The target is a DUF1934 domain-containing protein from Bacillota, possibly just one domain of it, and the starting binder is a 125-residue nanobody (VHH).

Target: MAEHVQITVRSTSRFGGQEDQLIFRGTGTLEKLPEGWHLRYEAANEADGSAIVSDVKLETATHRAVVINEADSGGYGLLLDPKTPTATRIDGGDGGSLTLNVVTQEVAWQLSRQGHGFITLAYTLLIGTQPLSVLRVELTLTKEENRT

Starting binder: QVQLVETGGGLVQAGGSLRLSCAASGRTFSTYTMAWFRQAPGTEREFVALINIKSTAVYADSVKGRFVISRDNDKNMAYLQMNSLKSEDTAIYYCGASRSANVLRLLSPRGYDYWGQGTQVTVSS

Predicted starting complex, target first:
């Protein structure tokens, strides 16, 4: 029983003293499952139109998030676990890969079955033990209505 | 706004070294993240290394410890020092430039706005 939603994604990243802020807008589906929540969405960058397709699973028992992102710039998966570092492998084309450690500062949400709410994901990407980038991703969901 | 020209490629035996240079035209070189990508026949362009405007460097796993990226903003140059070369390093190496500060975009060729023509590196066994 998935609810159709409108999504705004505000992503702030810091990399080596540079900051970037991206806003994506789009639509998707929100479903309550026994184990948590499942959000799937497709959105476009407000500034340049580039697209992202994202699959977000929120686990109530563990308070973790599993995020699978597919973008024009490539795809990656994240396990965001506030209790322990995880790792991800970022593909940089057909053979250029990079293994990053992930330290999660926050996985929080307040969601309704009617398709309203928010999700906050805050995490740090590291090479080994050295911080590389800090990210904060805030998703706002509203029930999709008829277009006017 | 930015034109990029790579030099320094050539033929080298395995275990050898090469230094690639990327000369940039334009007044705004210091505002770009610079990167090296490479492409072997039958493959897509793959990430090798990048260096942001604050000289923070990131390397693909396959080149860590062997390659060093650097930049010289006074000369509008980026460099890739390649040591302990292996036959699998054989490729055309491309220099790219981007204004993005998002590291996840910068690991993909699509995160770069400007590219050079490439320089061939051939590592013989």
């Amino acid at each position: 029983m998935a609810e159709h939603v409108q999504i705004t994604v505000r992503s702030t990243s810091r990399f080596g003293g540079q900051e970037d802020q991206l806003i994506f807008r789009g639509t998707g589906t929100l479903e309550k499952l026994p184990e948590g929540w499942h959000l799937r969405y497709e959105a476009a960058n407000e500034a340049d139109g580039s697209a992202i397709v994202s699959d977000v699973k929120l686990e109530t028992a563990t308070h973790r998030a599993v995020v699978i992102n597919e973008a024009d710039s490539g795809g990656y998966g994240l396990l965001l676990d506030p209790k322990t570092p995880t790792a991800t492998r970022i593909d940089g084309g057909d053979g250029g890969s990079l293994t990053l450690n992930v330290v999660t500062q926050e996985v929080a949400w307040q969601l309704s079955r009617q398709g309203h709410g928010f999700i906050t994901l805050a995490y740090t990407l590291l090479i080994g033990t050295q911080p590389l980038s800090v990210l904060r991703v805030e998703l706002t969901l509203t029930k999709e209505e008829n277009r006017t | 706004q930015v034109q990029l020209v790579e030099t320094g490629g050539g033929l080298v035996q395995a275990g050898g070294s090469l230094r690639l240079s990327c000369a940039a035209s334009g007044r705004t070189f210091s505002t770009y993240t610079m990167a090296w990508f490479r492409q072997a026949p039958g493959t897509e362009r793959e990430f090798v290394a990048l260096i942001n405007i604050k000289s923070t460097a990131v390397y693909a796993d396959s080149v860590k410890g062997r390659f060093v990226i650097s930049r010289d903003n006074d000369k509008n140059m980026a460099y890739l020092q390649m040591n302990s070369l292996k036959s699998e390093d054989t490729a055309i190496y491309y220099c790219g430039a981007s204004r993005s500060a998002n590291v996840l975009r910068l690991l993909s060729p699509r995160g770069y706005d400007y590219w050079g023509q490439g320089t061939q590196v051939t590592v013989s066994s």

Numbering runs sequentially along each chain, without an antibody scheme. All structures and outcomes here are computed rather than measured, each effect coming from a comparison of modelled interfaces.

The nanobody sits largely against the target's strands. Its CDR2 residues Leu50, Asn52 and Val58 and CDR3 residues Val103 and Leu106 gather around target Phe15. Binder Leu104 and Leu107 cover a hydrophobic patch that includes target Tyr76, Ile90, Leu98 and Leu125, while binder Arg105 forms a salt bridge with target Asp48. Framework residues hydrogen-bond to the target between Gly92 and Thr99. This design is the first running best, and every mutation is made in the binder.

Would p.Thr56Ser + p.Leu106Val + p.Arg110Leu bind better or worse than the running best?

Prediction: Far worse. Binder Leu106 originally rests on target Phe15 and binder Arg110 on target Ser73, while Thr56 only grazes the surface. The mutant cannot be placed on the target with confidence. Shortening a hydrophobic contact and removing a surface charge could both matter, but the cause stays open. The starting design remains the running best.

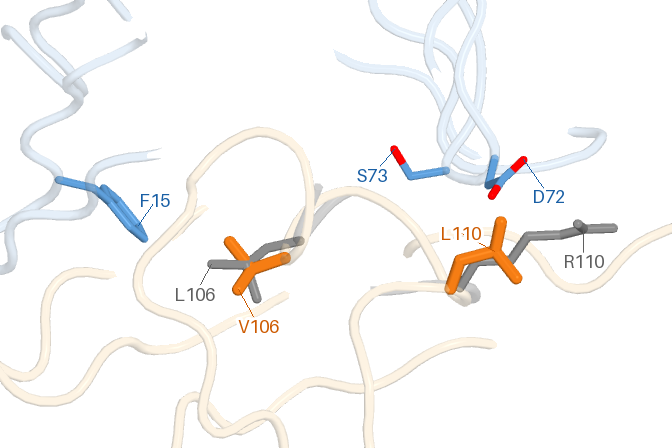
Mutations p.Arg110Leu and p.Leu106Val laid onto the earlier pose near target Phe15, Asp72 and Ser73, with old side chains gray, new ones orange and target residues blue. Throughout, dashed lines are the polar contacts of just the one model drawn; the discussion ignores those that don't recur across predictions.

What would you expect from p.Asn102Tyr + p.Leu104Phe?

Prediction: Roughly unchanged binding. Tyr102 settles against target Ser13, Leu22 and Leu135, where asparagine made little contact. Phe104 keeps leucine's partners, target Tyr76, Ile90 and Leu125, and adds Leu135. The extra contacts bring no net gain, and neither mutation is kept.

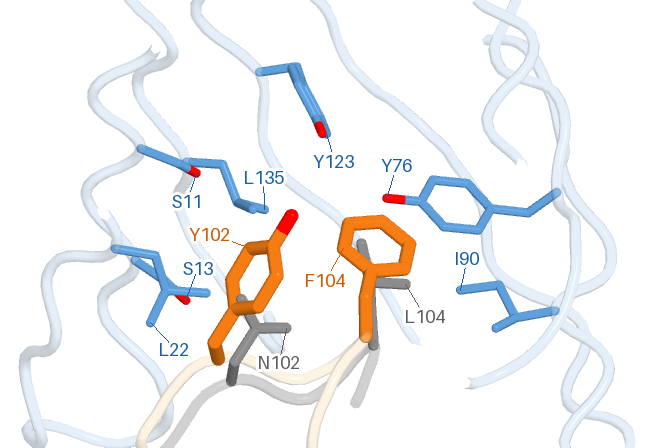
Mutations p.Leu104Phe and p.Asn102Tyr with target Ser13, Leu22, Tyr76, Ile90 and Leu135.

True or false: with p.Thr33Met + p.Asn102Phe, the binder holds the target less well than the running best?

Prediction: False; it binds better. Phe102 replaces a marginal polar contact with a ring against target Leu22 and Phe24, a natural match for nonpolar neighbours. Met33, like threonine, only brushes target Gln18. The pose shifts, bringing binder residues 52 to 54 onto Gln18 and loosening contacts of binder Leu106 and Leu107. The ring is the likelier contributor, though it is not tested alone. This mutant becomes the running best.

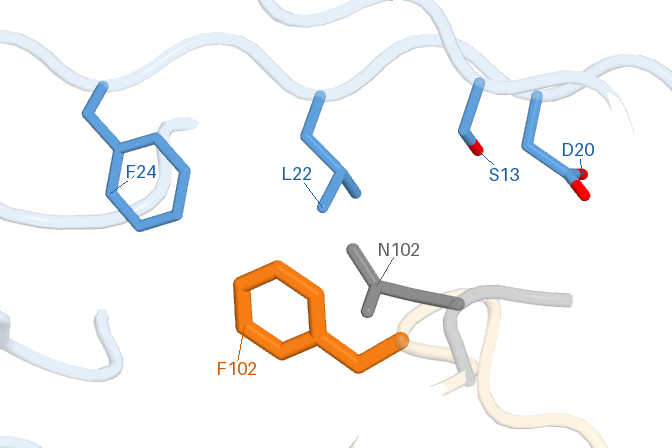
Mutation p.Asn102Phe with target Ser13, Asp20, Leu22 and Phe24.

What does p.Tyr59Asn + p.Ser108Asp do to affinity?

Prediction: It lowers it. Binder position 59 keeps its backbone hydrogen bond to target Gln130, but neighbouring Val58 loses contact with that residue. Asp108 puts a negative charge near target Asp91, which serine only skimmed, so repulsion may contribute. Both mutations are dropped.

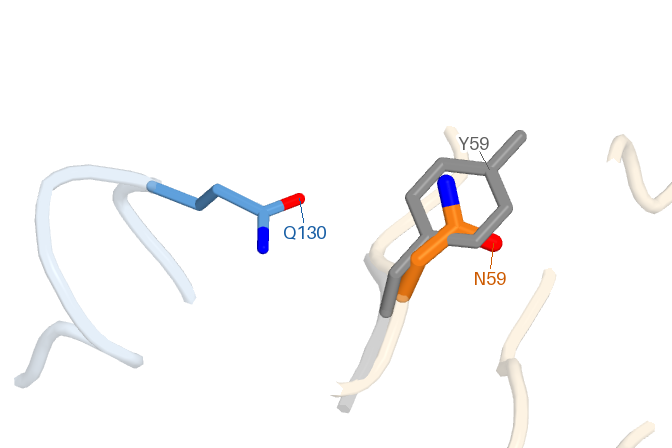
Mutation p.Tyr59Asn with target Gln130.

Is p.Val103Tyr + p.Leu104Phe an improvement over the running best?

Prediction: No, it is a large step backward. Valine at 103 lies against target Phe15 and Leu132, whereas tyrosine leaves Phe15 and reaches target Leu98 and Leu100. Phe104 keeps the same partners as leucine. The pose shifts and CDR2 loses its new contacts with target Gln18, suggesting that the ring at 103 fits only by displacing the binder. The running best stands.

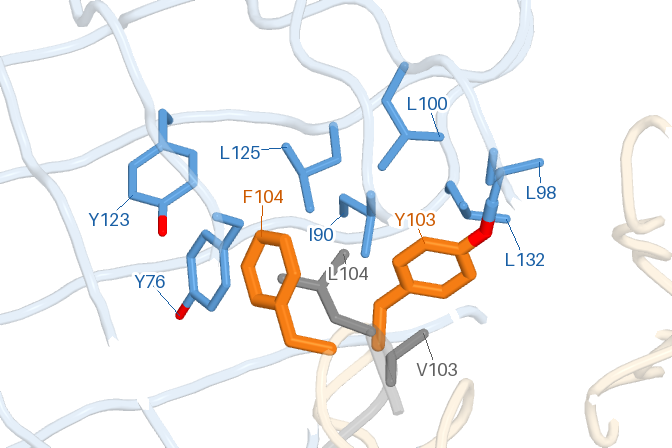
Mutations p.Leu104Phe and p.Val103Tyr with target Tyr76, Ile90, Leu98, Leu100, Leu125 and Leu132.

If you ordered p.Lys54Glu + p.Leu104Phe, would it bind better or worse?

Prediction: Better. Lys54 leans on target Gly17 and Gln18; Glu54 instead touches Gly16 and hydrogen-bonds to the backbone of Gly17. Phe104 again covers target Tyr76, Ile90 and Leu125. In the shifted pose, binder Met33 gains contact with target Gln18 and binder Val58 with target Leu98, although Asn52 and Ile53 of CDR2 each lose a hydrogen bond. Glutamate plausibly suits the exposed backbone of this glycine loop, but its share of the gain is unresolved. Both mutations join the running best.

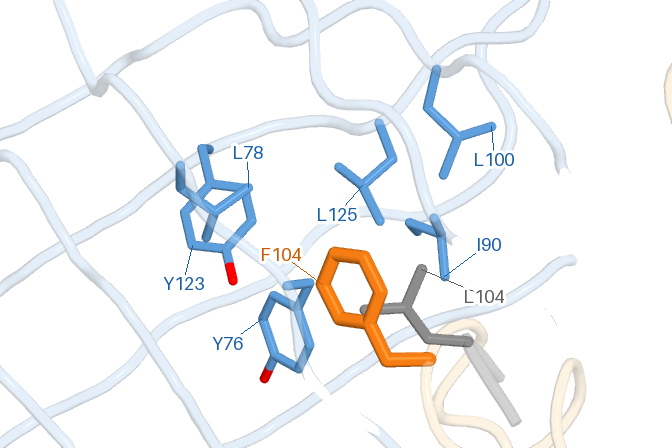
Mutation p.Leu104Phe with target Tyr76, Leu78, Ile90 and Leu125.

What should happen with p.Thr31Ser + p.Met33Leu + p.Phe102Met?

Prediction: Expect weaker binding. In the current pose, binder Phe102 spans target residues 11 to 13, 20 to 22 and Leu135. Methionine keeps most of these but misses Leu135, and a flexible chain may cover the strands less well than a flat ring. Leu33 retains target Phe15 but gives up Gln18, which Ser31 grazes just as threonine does. None is carried forward.

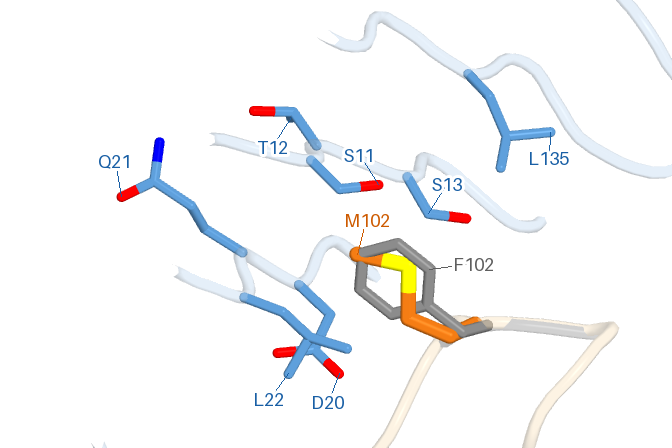
Mutation p.Phe102Met with target Ser11, Ser13, Asp20, Leu22 and Leu135.

True or false: p.Asn52Thr + p.Val58Ile + p.Arg105Ile weakens binding?

Prediction: False; it binds about as well. Thr52 stays on target Phe15 and adds Gly16, while Ile58 adds Phe15 to valine's partners, target Leu98 and Leu132. Ile105 cannot form arginine's salt bridge with target Asp48. Either the new packing offsets that loss or the bridge contributes little here. The running best is unchanged.

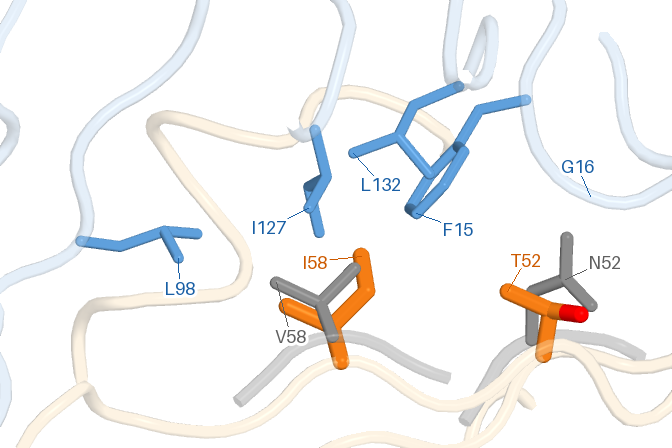
Mutations p.Val58Ile and p.Asn52Thr with target Phe15, Gly16, Leu98 and Leu132.

How does p.Phe102Asn + p.Val103Trp affect affinity?

Prediction: It lowers it sharply. Asn102 hydrogen-bonds to target Ser13 and touches Leu22, but surrenders most of the ring's coverage. Trp103 extends beyond target Phe15 to Leu98, Leu100, Leu125 and Leu132, while binder Ala101 and Ser108 lose hydrogen bonds. Lost packing at 102 and crowding at 103 are both plausible causes. The mutant is discarded.

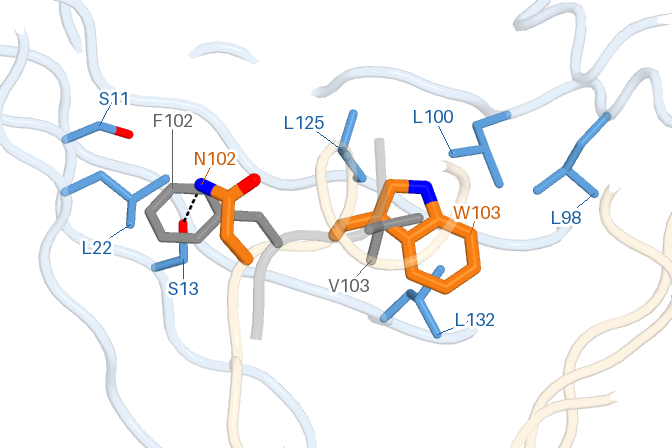
Mutations p.Phe102Asn and p.Val103Trp with target Ser13, Leu22, Leu98, Leu100, Leu125 and Leu132.

Does p.Ser100Asp + p.Phe102Met improve on the running best?

Prediction: No, it falls far behind. Binder Ser100 lies at the edge of target Gln18 and Asp20, and aspartate there makes no stable contact, as might follow from like charges repelling. Met102 now holds only target Leu22, and binder Ala101 loses its backbone hydrogen bond to Asp20. This stretch of CDR3 appears to loosen. Neither mutation is kept.

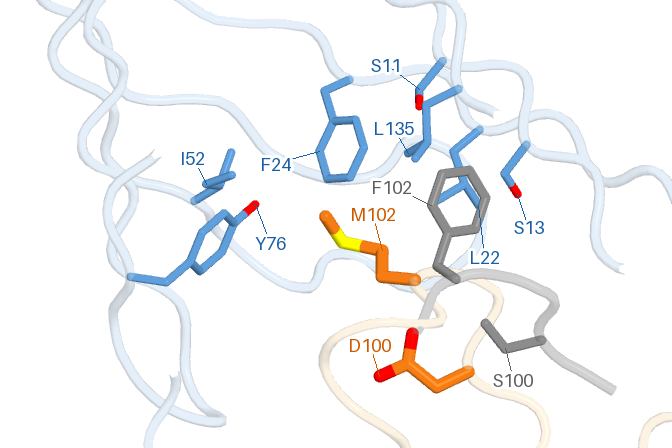
Mutations p.Phe102Met and p.Ser100Asp with target Ser11, Ser13, Leu22 and Leu135.

Would p.Met33Asn + p.Thr56Ile + p.Ser100Arg bind more tightly or more weakly?

Prediction: More tightly. Arg100 turns serine's glancing contact into a salt bridge with target Asp20 and also lies against Leu22. Asn33 trades methionine's packing on target Phe15 and Gln18 for a hydrogen bond to Gln18. Ile56 reaches Phe15, whereas threonine only skims target Leu132, and binder Asn52 regains its hydrogen bond to the Phe15 backbone. Each new side chain complements its partner, so the credit cannot be divided. All three enter the running best.

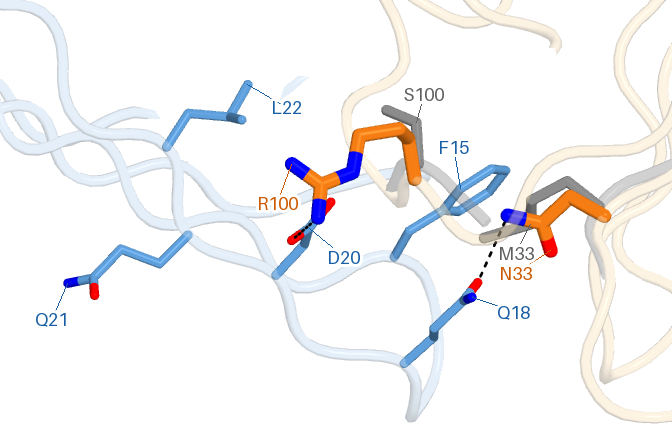
Mutations p.Ser100Arg and p.Met33Asn with target Phe15, Gln18, Asp20 and Leu22.

What would you expect from p.Asn33Asp + p.Leu107Ser + p.Arg110Met?

Prediction: Much weaker binding, with no reliable pose. In the running best, binder Asn33 hydrogen-bonds to target Gln18, Leu107 covers target Ile90 and Leu98, and Arg110 pairs with target Asp72. Serine is a poor substitute on a hydrophobic patch and methionine cannot form a salt bridge, but any of the three could be responsible. The running best stays.

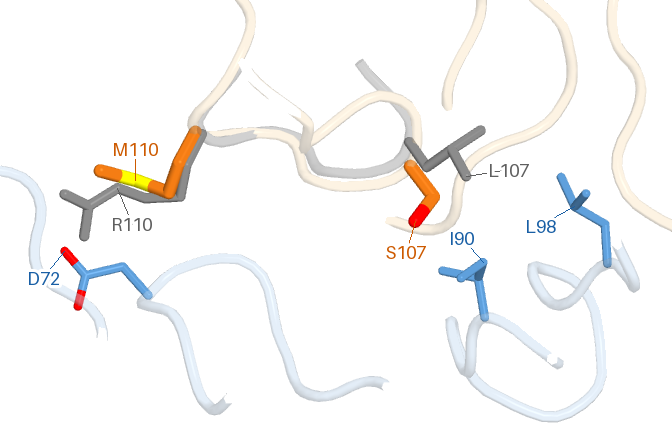
Mutations p.Leu107Ser and p.Arg110Met laid onto the earlier pose near target Asp72, Ile90 and Leu98.

True or false: p.Thr31Glu + p.Ile56Tyr binds less well than the running best?

Prediction: True, by a wide margin. Glu31 loses threonine's faint contact with target Gln18. Tyr56 keeps target Phe15, adds Gly16 and hydrogen-bonds to the backbone of Pro131. However, binder Glu54 loses its bond to target Gly17, and framework contacts with target Gly95 and Leu98 disappear. The larger ring may disturb how the binder sits, although an effect of the added charge cannot be excluded. Both are dropped.

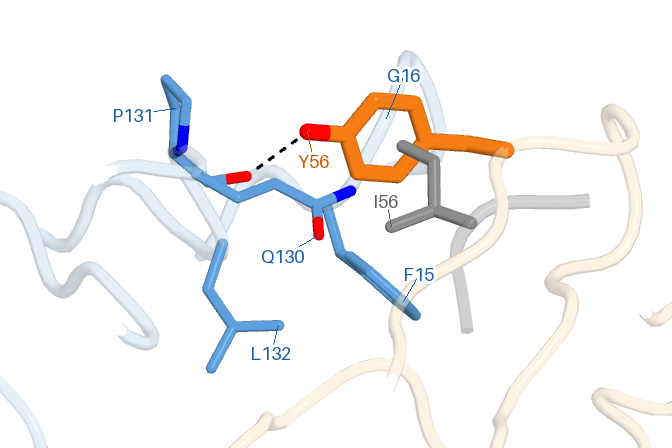
Mutation p.Ile56Tyr with target Phe15, Gly16 and Pro131.

What does p.Arg105Asn + p.Leu106Gln do to affinity?

Prediction: It lowers it greatly. Asn105 gives up arginine's salt bridge with target Asp48 and most of its contact with Leu22. Gln106 still touches target Phe15 but brings a polar amide where leucine was, and binder Ile56 loses Phe15 while Asn52 loses its hydrogen bond there. Since an earlier mutant shed the same salt bridge without net cost, disruption around Phe15 is a reasonable suspect. The mutant is set aside.

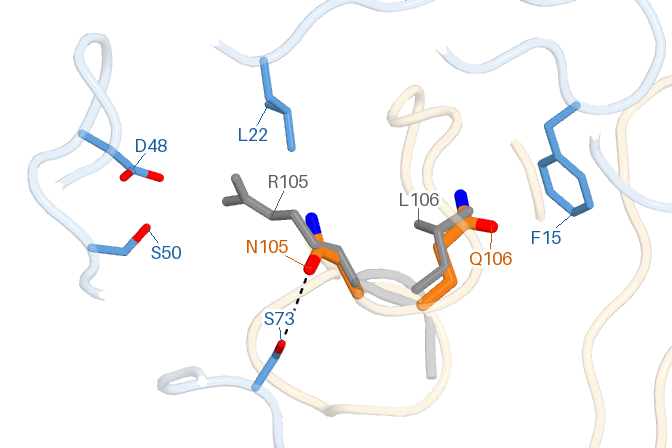
Mutations p.Arg105Asn and p.Leu106Gln with target Phe15, Leu22, Asp48 and Ser73.

Is p.Phe102Tyr + p.Phe104Ala an improvement?

Prediction: No, it is on par. Tyr102 preserves nearly all of phenylalanine's coverage and adds hydrogen bonds to target Ser11 and the Leu22 backbone. Ala104 keeps target Tyr76 and Ile90 but cannot reach Leu78 or Leu125. The new bonds may compensate, or bulk at 104 may matter little. The running best holds.

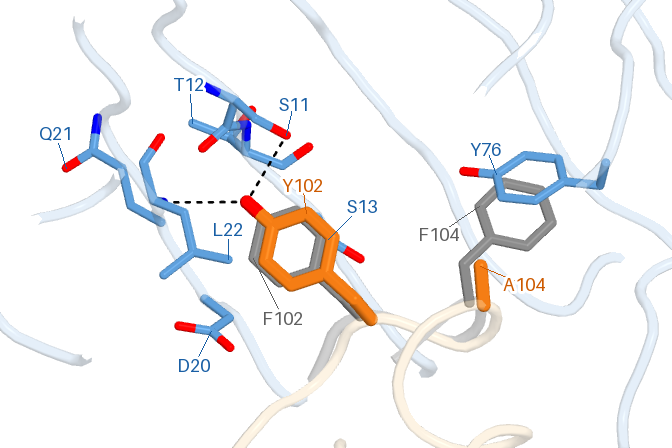
Mutations p.Phe102Tyr and p.Phe104Ala with target Ser11, Ser13, Asp20, Leu22 and Tyr76.

Would p.Arg100Lys + p.Val103Tyr bind better or worse?

Prediction: Far worse. Lys100 keeps the positive charge but loses the salt bridge with target Asp20 and the packing on Leu22. Tyr103 adds target Ile90, Leu98, Leu100 and Leu125 to valine's partners, yet binder Asn52 loses its hydrogen bond to target Phe15 and Ile56 slips off that residue. Again, a large ring at 103 accompanies losses elsewhere. Neither mutation is kept.

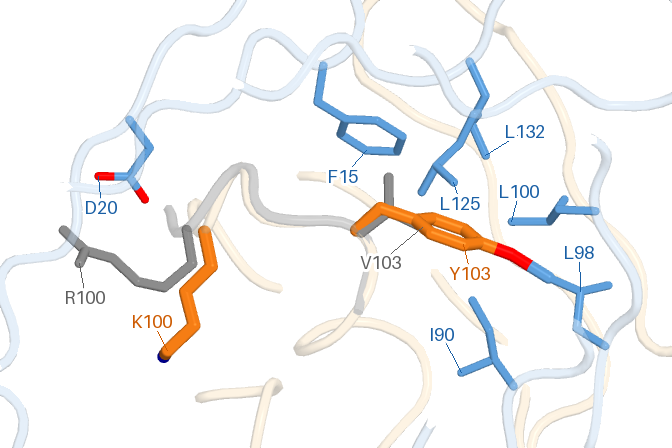
Mutations p.Val103Tyr and p.Arg100Lys with target Phe15, Asp20, Ile90, Leu98, Leu100 and Leu125.

The overall best differs from the start by p.Thr33Asn + p.Lys54Glu + p.Thr56Ile + p.Ser100Arg + p.Asn102Phe + p.Leu104Phe. It is predicted to bind far better, with a confidently modelled interface.

Final binder: QVQLVETGGGLVQAGGSLRLSCAASGRTFSTYNMAWFRQAPGTEREFVALINIESIAVYADSVKGRFVISRDNDKNMAYLQMNSLKSEDTAIYYCGASRRAFVFRLLSPRGYDYWGQGTQVTVSS

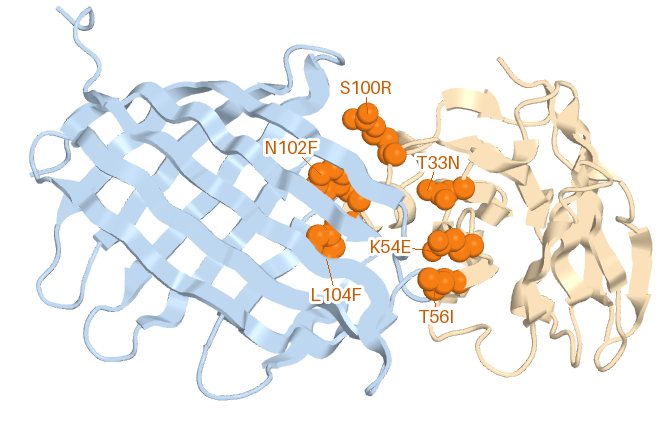
The whole final complex, with the target pale blue, the binder pale orange and side chains that differ from the start as orange spheres.

Because every mutant combines mutations, the lessons are inferences. The predictions favor a mostly nonpolar collar around target Phe15, formed by binder Leu50, Ile56, Val103 and Leu106. They favor an aromatic ring at binder 102, lying across the target strands that carry Ser13 and Leu22. Binder Leu107 and position 104 cover the patch around target Ile90, with 104 apparently tolerant of different nonpolar sizes.

Around this core, the predictions favor arginine at binder 100 facing target Asp20, asparagine at 33 for target Gln18 and glutamate at 54 for the target Gly17 backbone. Binder Arg110 and framework Asp61 pair with target Asp72 and Arg89 respectively, while the bridge from binder Arg105 to target Asp48 seems more negotiable. They argue against large rings at binder 103 and perhaps 56, acidic side chains at 100 or 108 near the target's aspartates, and polar replacements for the leucines at 106 and 107.